Client: What is the target, and where does the nanobody sit on it?

Consultant: It is bS20, a protein of the small bacterial ribosomal subunit. The modelled site is a helical surface and the adjoining C-terminal tail. Every structure and outcome here is computed rather than measured, with each mutation judged by how a model rates the predicted interface.

Client: The target sequence is: MLRHKAQQKSVRQSAKRHERNVAQKSTAKTAIKKALASLGTDEAQTNFQMAIKSLDKLESHGILHKNTVARKKSRLMARLNKSLQQA

The starting nanobody is: QVQLQESGGGLVQAGDSLRLSCAASGRTLDDYIRGWFRQAPGKEREFVAASKKRSMYADSVKGRFTISRNNAKNTVYLQMNSLKPEDTAVYYCVASDDVAIFIENDRDAPAYWGQGTQVTVSS

Predicted starting complex, target first:
Amino acid sequence: MLRHKAQQKSVRQSAKRHERNVAQKSTAKTAIKKALASLGTDEAQTNFQMAIKSLDKLESHGILHKNTVARKKSRLMARLNKSLQQA
Amino acid sequence: QVQLQESGGGLVQAGDSLRLSCAASGRTLDDYIRGWFRQAPGKEREFVAASKKRSMYADSVKGRFTISRNNAKNTVYLQMNSLKPEDTAVYYCVASDDVAIFIENDRDAPAYWGQGTQVTVSS
């Protein structure tokens, strides 16, 4: 009975982590989409800050590797920088 | 050898306007993003505005502050209208070719910083 109890707790904890990870991935995906849609508008700075924070959360929770987060940030910053250079 | 020097700070009342200037010397910064950060006592430094060919603003200052630049004078300006007590802070000008400093507040990114000018807005 103790082995079944420990295994049932492990399954429940794994399912709880999966649900949190899916929610955080979805939050980051939405924030990135909103940031990119706001390029060239007054909303861009705030939206890019939120996208960057969302990516940092994915990294800190181990959902995305640091190298993946760094690459996604670099791509976002390149888009923002290009937008600032256009009159 | 690059130096940024702020001017135009002071004590004003709520609703007043101030214009900050930041002159650069030592090199031209035409290709740099020029901007402003501020830091109130006991708070973290925060982004205010940045400009290259387009400008960005923090939500708290949109519609009230306007950043502009004069590349011939190597100078950037911050026109601050409808000032509020919560705008009280030391204002720092900054120049960087890395947009990340204006988004992540990354202190390790290369940038030139001024020494700061005090803006105090009383009720």

Consultant: Numbering runs sequentially along each chain, without an antibody scheme. Mutations are always in the binder, and each trial is compared with the current lead, the best design so far.

Client: The first trial is Y57F+E104Y. In CDR2, Y57 grazes target D42 and Q45. In CDR3, E104 lies against target I52 and M77 and forms a salt bridge with K73.

Consultant: The pair ranks higher and becomes the current lead. F57 hydrogen-bonds through its backbone to target Q45, and Y104 packs against I52, K73 and M77. A ring may suit that largely nonpolar patch better than a carboxylate, though neither mutation is tested alone.

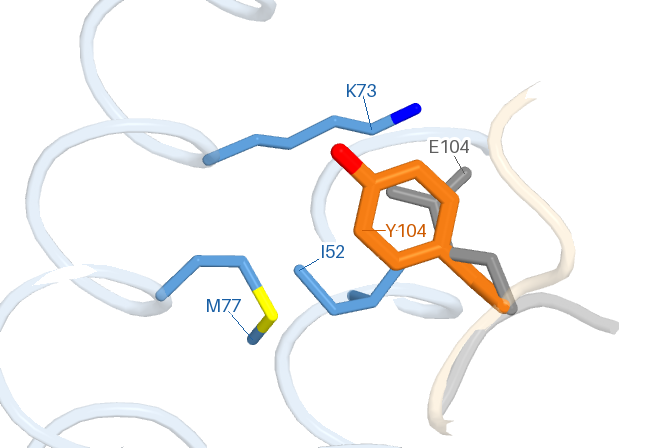
E104Y beside target I52, K73 and M77, with the old side chain gray, the new one orange and target residues blue. The close-ups each come from a single predicted structure, whose polar contacts are dashed; the text goes by what most predictions agree on, which may be fewer bonds.

Client: What about M56T+F57E+Y104H? M56 rests on target Q45 and L84, while F57 and Y104 make the contacts just described.

Consultant: Predicted binding is far weaker, and the model cannot place the binder reliably. All three replacements are more polar, so lost hydrophobic packing is a plausible cause.

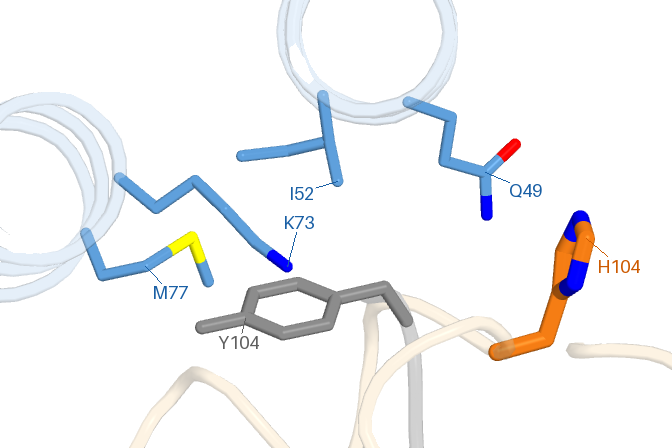
Y104H with target Q49, I52, K73 and M77.

Client: And A100E, in CDR3, where the alanine touches target M77?

Consultant: It is predicted to be harmless, but brings no gain and is not kept. E100 still touches target M77, suggesting room for a longer side chain.

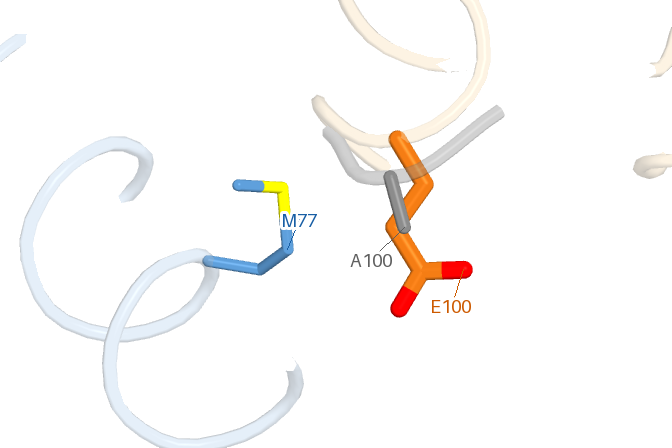
A100E next to target M77.

Client: S55T changes a CDR2 serine with no lasting target contact. What happens?

Consultant: Computed binding stays about level, so the current lead stands. Threonine makes no steady contact either.

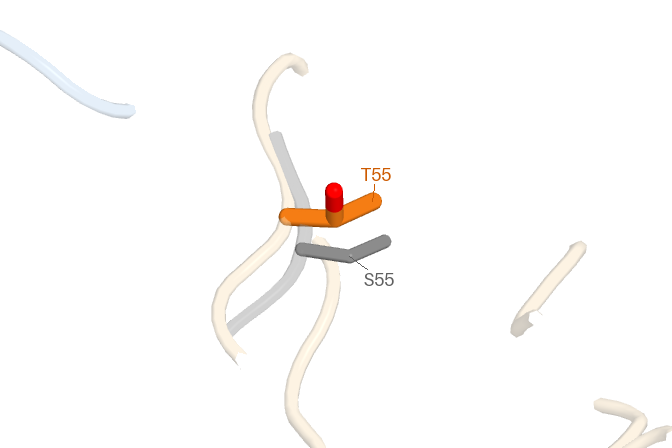
S55T, with no target residue close enough to draw.

Client: How does D97R fare? The backbone of this CDR3 aspartate hydrogen-bonds to target N81.

Consultant: It gives a better predicted binder and is carried forward. R97 only brushes target N81, so its contacts do not explain the gain. The charge reversal might influence how the loop sits.

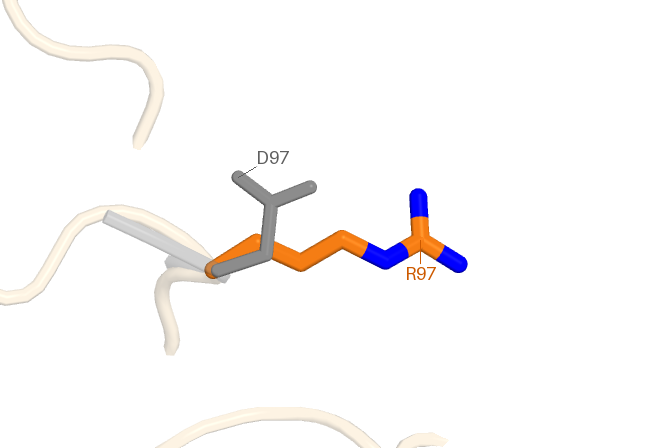
D97R, with no target residue near enough to show.

Client: Next is S55T+F57Y+V99P. S55 has no steady contact, F57 now just grazes target Q45, and V99 in CDR3 lies against target M77, L80 and N81.

Consultant: Computed binding goes up, and all three join the current lead. P99 keeps valine's partners, and the restored Y57 makes a backbone hydrogen bond to target Q45. Binder K52 and the R97 backbone gain hydrogen bonds to target N81. Proline may steady the loop, but the credit cannot be divided.

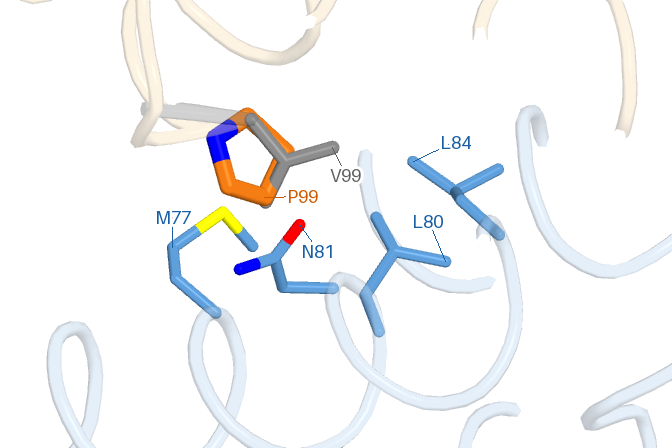
V99P among target M77, L80, N81 and L84.

Client: What of P99R+I103K? P99 sits on target M77, L80 and N81. I103, also in CDR3, packs against target F48, Q49, M77 and L80, and its backbone hydrogen-bonds to Q49.

Consultant: That ranks far lower, with no dependable binding pose. Burying positive charges against a mostly hydrophobic surface is probably costly.

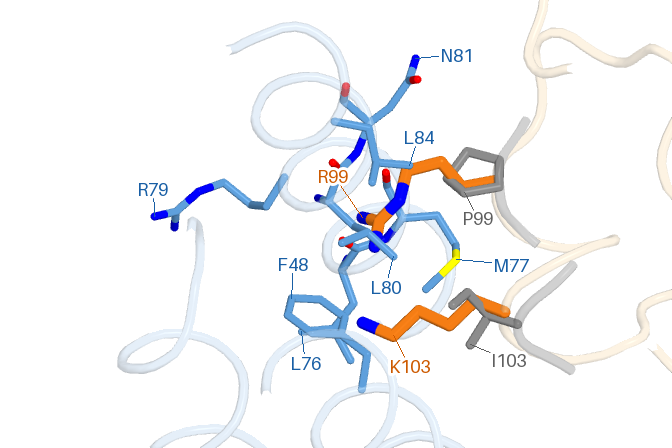
I103K and P99R laid onto the earlier design's pose, with target F48, L76, M77, R79, L80, N81 and L84.

Client: I33P alters a CDR1 residue that only skims target N81 and L84. Does it matter?

Consultant: It is predicted to be very harmful, and no convincing complex emerges. Such light contacts hardly explain that. Proline lacks a backbone NH and may distort the nanobody's own structure here.

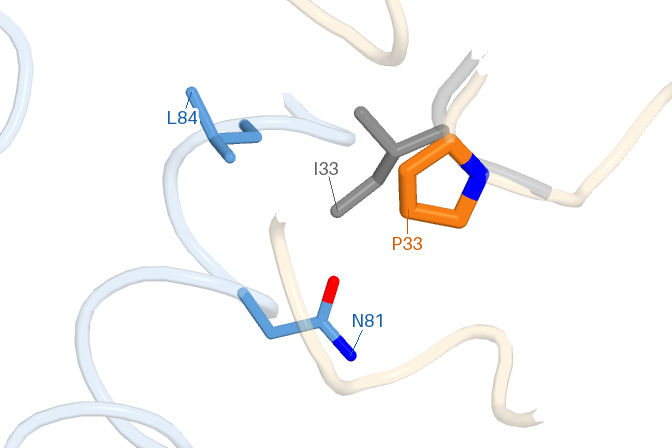
I33P overlaid on the earlier design's pose, near target N81 and L84.

Client: And I103N alone, replacing the isoleucine that meets target F48, Q49, M77 and L80?

Consultant: The result is a much poorer predicted binder, without a reliable pose. Asparagine is similar in size but polar, which suggests this spot needs hydrophobic packing.

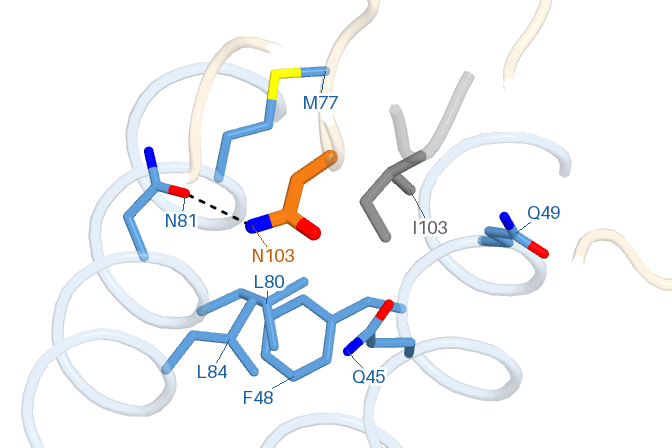
I103N with target Q45, F48, Q49, M77, L80, N81 and L84.

Client: Then comes I33M+Y57Q+Y104H. I33 skims target N81 and L84, Y57 bonds through its backbone to Q45, and Y104 covers I52, K73 and M77.

Consultant: Computed binding goes down sharply. M33 reaches target L84 and Q57 keeps the backbone bond, but H104 retains only target I52. The smaller, more polar ring may cover the patch poorly, though the other mutations could contribute.

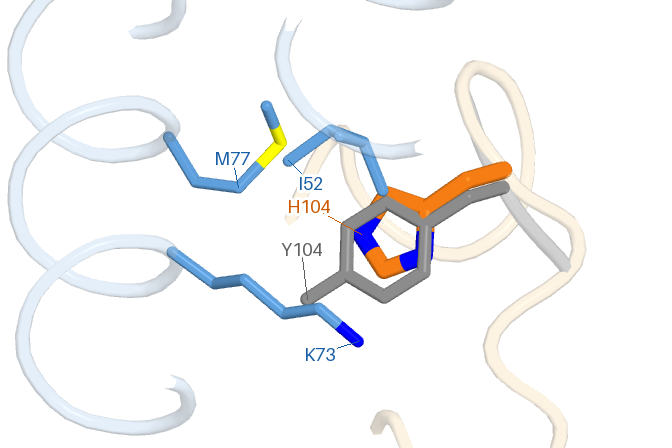
Y104H alongside target I52, K73 and M77.

Client: What does P99L do to the position resting on target M77, L80 and N81?

Consultant: It ranks much lower. Leucine keeps those partners and adds target L84, but binder K52 loses its hold on target N81 and L84, and binder K53 loses its backbone bond to L84. The bulkier side chain seems to crowd CDR2 away.

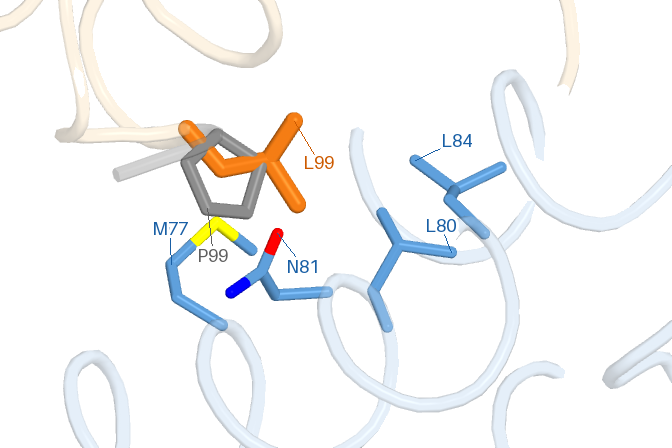
P99L against target M77, L80, N81 and L84.

Client: How about R54H+R97Y+I103G? R54 in CDR2 hydrogen-bonds to the backbones of target G40 and Q86, and pairs backbone to backbone with L84. R97 bonds to target N81, and I103 sits on the patch around F48.

Consultant: Predicted binding is much weaker, and the pose is uncertain. Glycine removes the hydrophobic side chain and histidine lacks arginine's reach, so either could be responsible. R97Y cannot be judged separately.

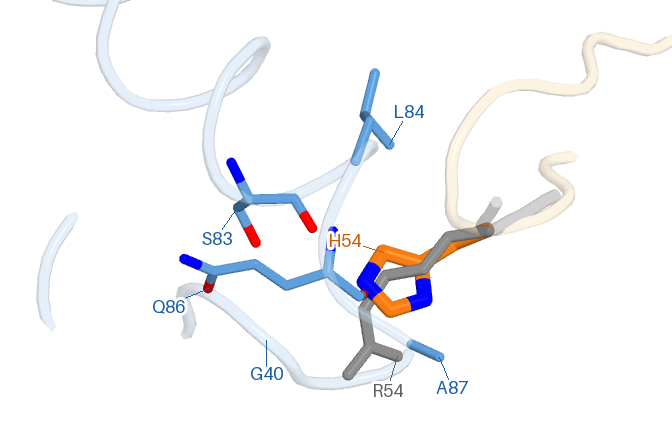
R54H placed on the earlier design's pose, with target G40, S83, L84, Q86 and A87.

Client: Take S96A+R97E+P99V. S96 in CDR3 has no steady contact, R97 bonds through its backbone to target N81, and P99 touches M77, L80 and N81.

Consultant: This one ranks lower. A96 stays uninvolved and E97 merely grazes target N81. V99 adds target L84 and a backbone bond to N81, but binder K52 and I103 lose their hydrogen bonds. The mutations restore an acid at 97 and valine at 99, perhaps undoing earlier gains.

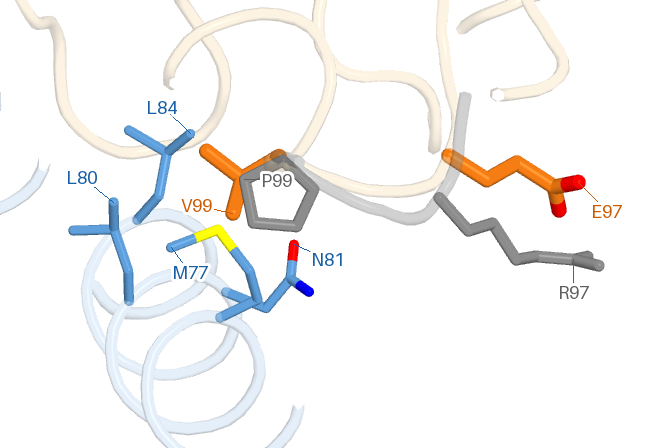
P99V and R97E with target M77, L80, N81 and L84.

Client: What about R54N by itself, at the arginine linking target G40, L84 and Q86?

Consultant: It makes a far poorer predicted binder. N54 bonds to the backbones of target S83, L84 and Q86 but misses G40, and binder K52 and Y57 lose their hydrogen bonds. Arginine's length probably lets it tie the target's G40 loop to the tail.

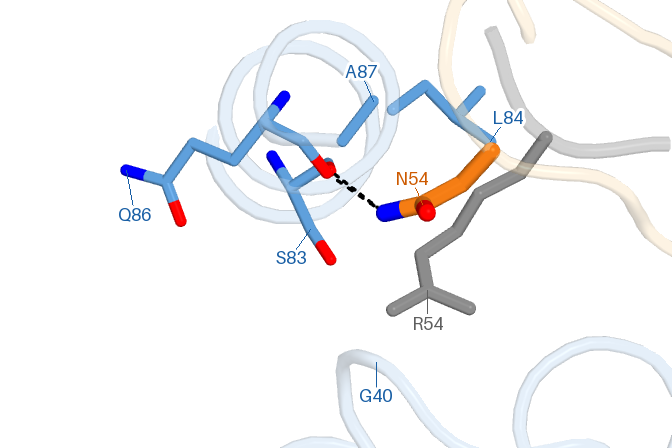
R54N near target G40, S83, L84, Q86 and A87.

Client: And P99D+Y104W? P99 meets target M77, L80 and N81, and Y104 meets I52, K73 and M77.

Consultant: Together they are predicted to be strongly harmful, leaving no trustworthy pose. Aspartate puts a charge against nonpolar side chains, and tryptophan may be too bulky, but their effects cannot be separated.

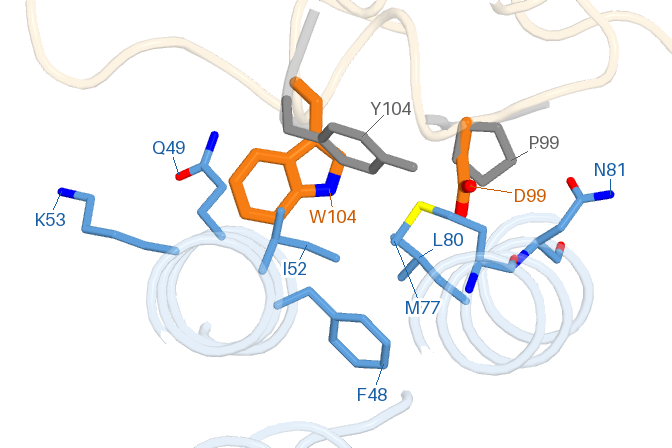
Y104W and P99D laid onto the earlier design's pose, with target F48, Q49, I52, K53, M77, L80 and N81.

Client: Consider K53D+Y104V. Binder K53, in CDR2, pairs its backbone with target L84 and leans on Q85. Y104 spans target I52, K73 and M77.

Consultant: Computed binding drops steeply, and the model settles on no clear placement. Valine may be too short to cover the patch, and aspartate may be unwelcome near the target's acidic C-terminus.

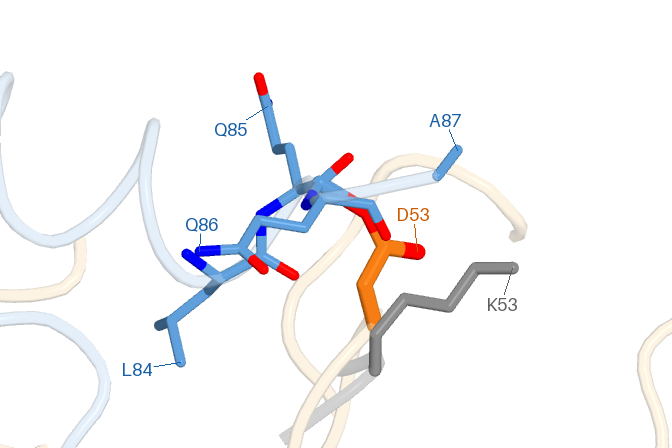
K53D beside target L84, Q85, Q86 and A87.

Client: What happens with D30S+R97E+A100Y? D30 in CDR1 has no lasting contact, R97 bonds to target N81, and A100 touches M77.

Consultant: Predicted binding is weaker. S30 makes no steady contact, while E97 and Y100 keep the old ones. Binder Y104, however, loses target K73 and M77, possibly displaced by the new ring. The acid at 97 could also contribute.

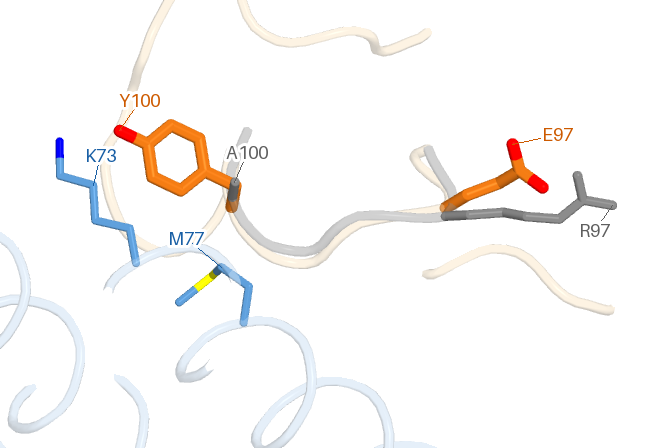
A100Y and R97E with target K73 and M77.

Client: And K52Y? This CDR2 lysine hydrogen-bonds to target N81 and rests against L84 and Q85.

Consultant: It ranks far lower. Y52 keeps the packing but not the bond, and binder K53 and R54 lose their backbone pairing with target L84. The rigid ring probably pushes the loop off the helix end.

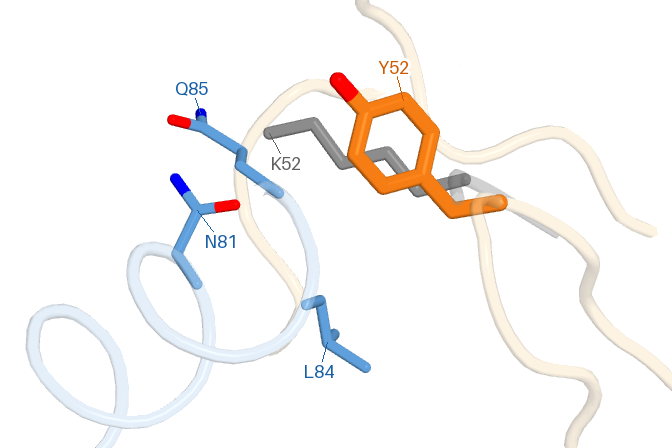
K52Y with target N81, L84 and Q85.

Client: What about R107A, at a CDR3 arginine with no steady target contact?

Consultant: It ranks about the same and is not adopted. Alanine makes no lasting contact either, so this side chain appears dispensable.

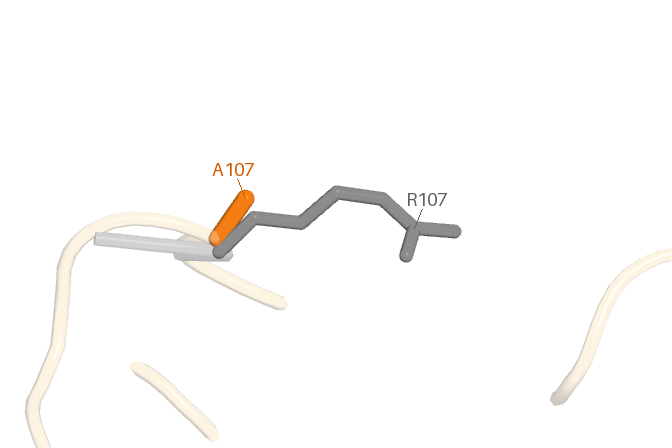
R107A, with no target residue close enough to appear.

Client: Which design comes out best overall?

Consultant: The one from trial 6, carrying S55T+D97R+V99P+E104Y relative to the start. It is a far better predicted binder than the starting nanobody, and its interface is modelled with confidence.

Its sequence is: QVQLQESGGGLVQAGDSLRLSCAASGRTLDDYIRGWFRQAPGKEREFVAASKKRTMYADSVKGRFTISRNNAKNTVYLQMNSLKPEDTAVYYCVASRDPAIFIYNDRDAPAYWGQGTQVTVSS

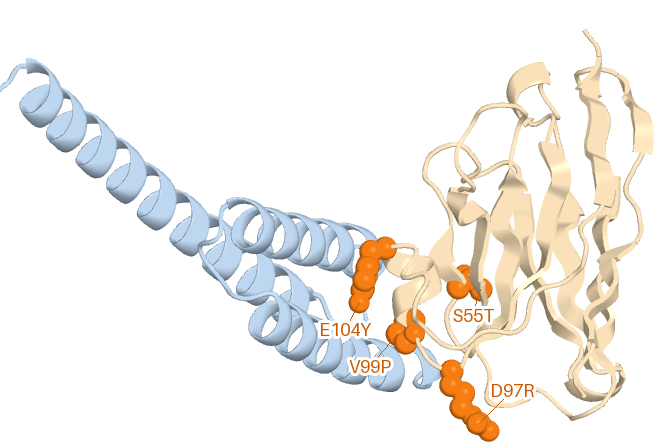
The final complex, with the target pale blue, the binder pale orange and side chains that differ from the start as orange spheres.

Client: So what does this target want from a binder?

Consultant: The predictions favor hydrophobic CDR3 side chains over target F48, I52, M77 and L80. That means isoleucine at binder position 103, a compact proline at 99, and tyrosine at 104, reaching toward target K73. Arginine is preferred to aspartate at 97, for unclear reasons.

In CDR2 they favor long, flexible side chains: K52 bonding to target N81, and R54 reaching the backbones of target G40 and Q86. The binder backbone at 53 and 54 should stay paired with target L84, while binder M56 and Y57 meet target Q45. Binder positions 55, 100 and 107 tolerate the single mutations tried.

The predictions argue against a polar residue at 103, leucine's bulk at 99, an aromatic ring at 52, a shorter side chain at 54 and proline at 33. Charges at 99 and other replacements for Y104 also fare badly, though only in combinations. An added contact is unlikely to pay if it loosens CDR2 from the end of the target's helix.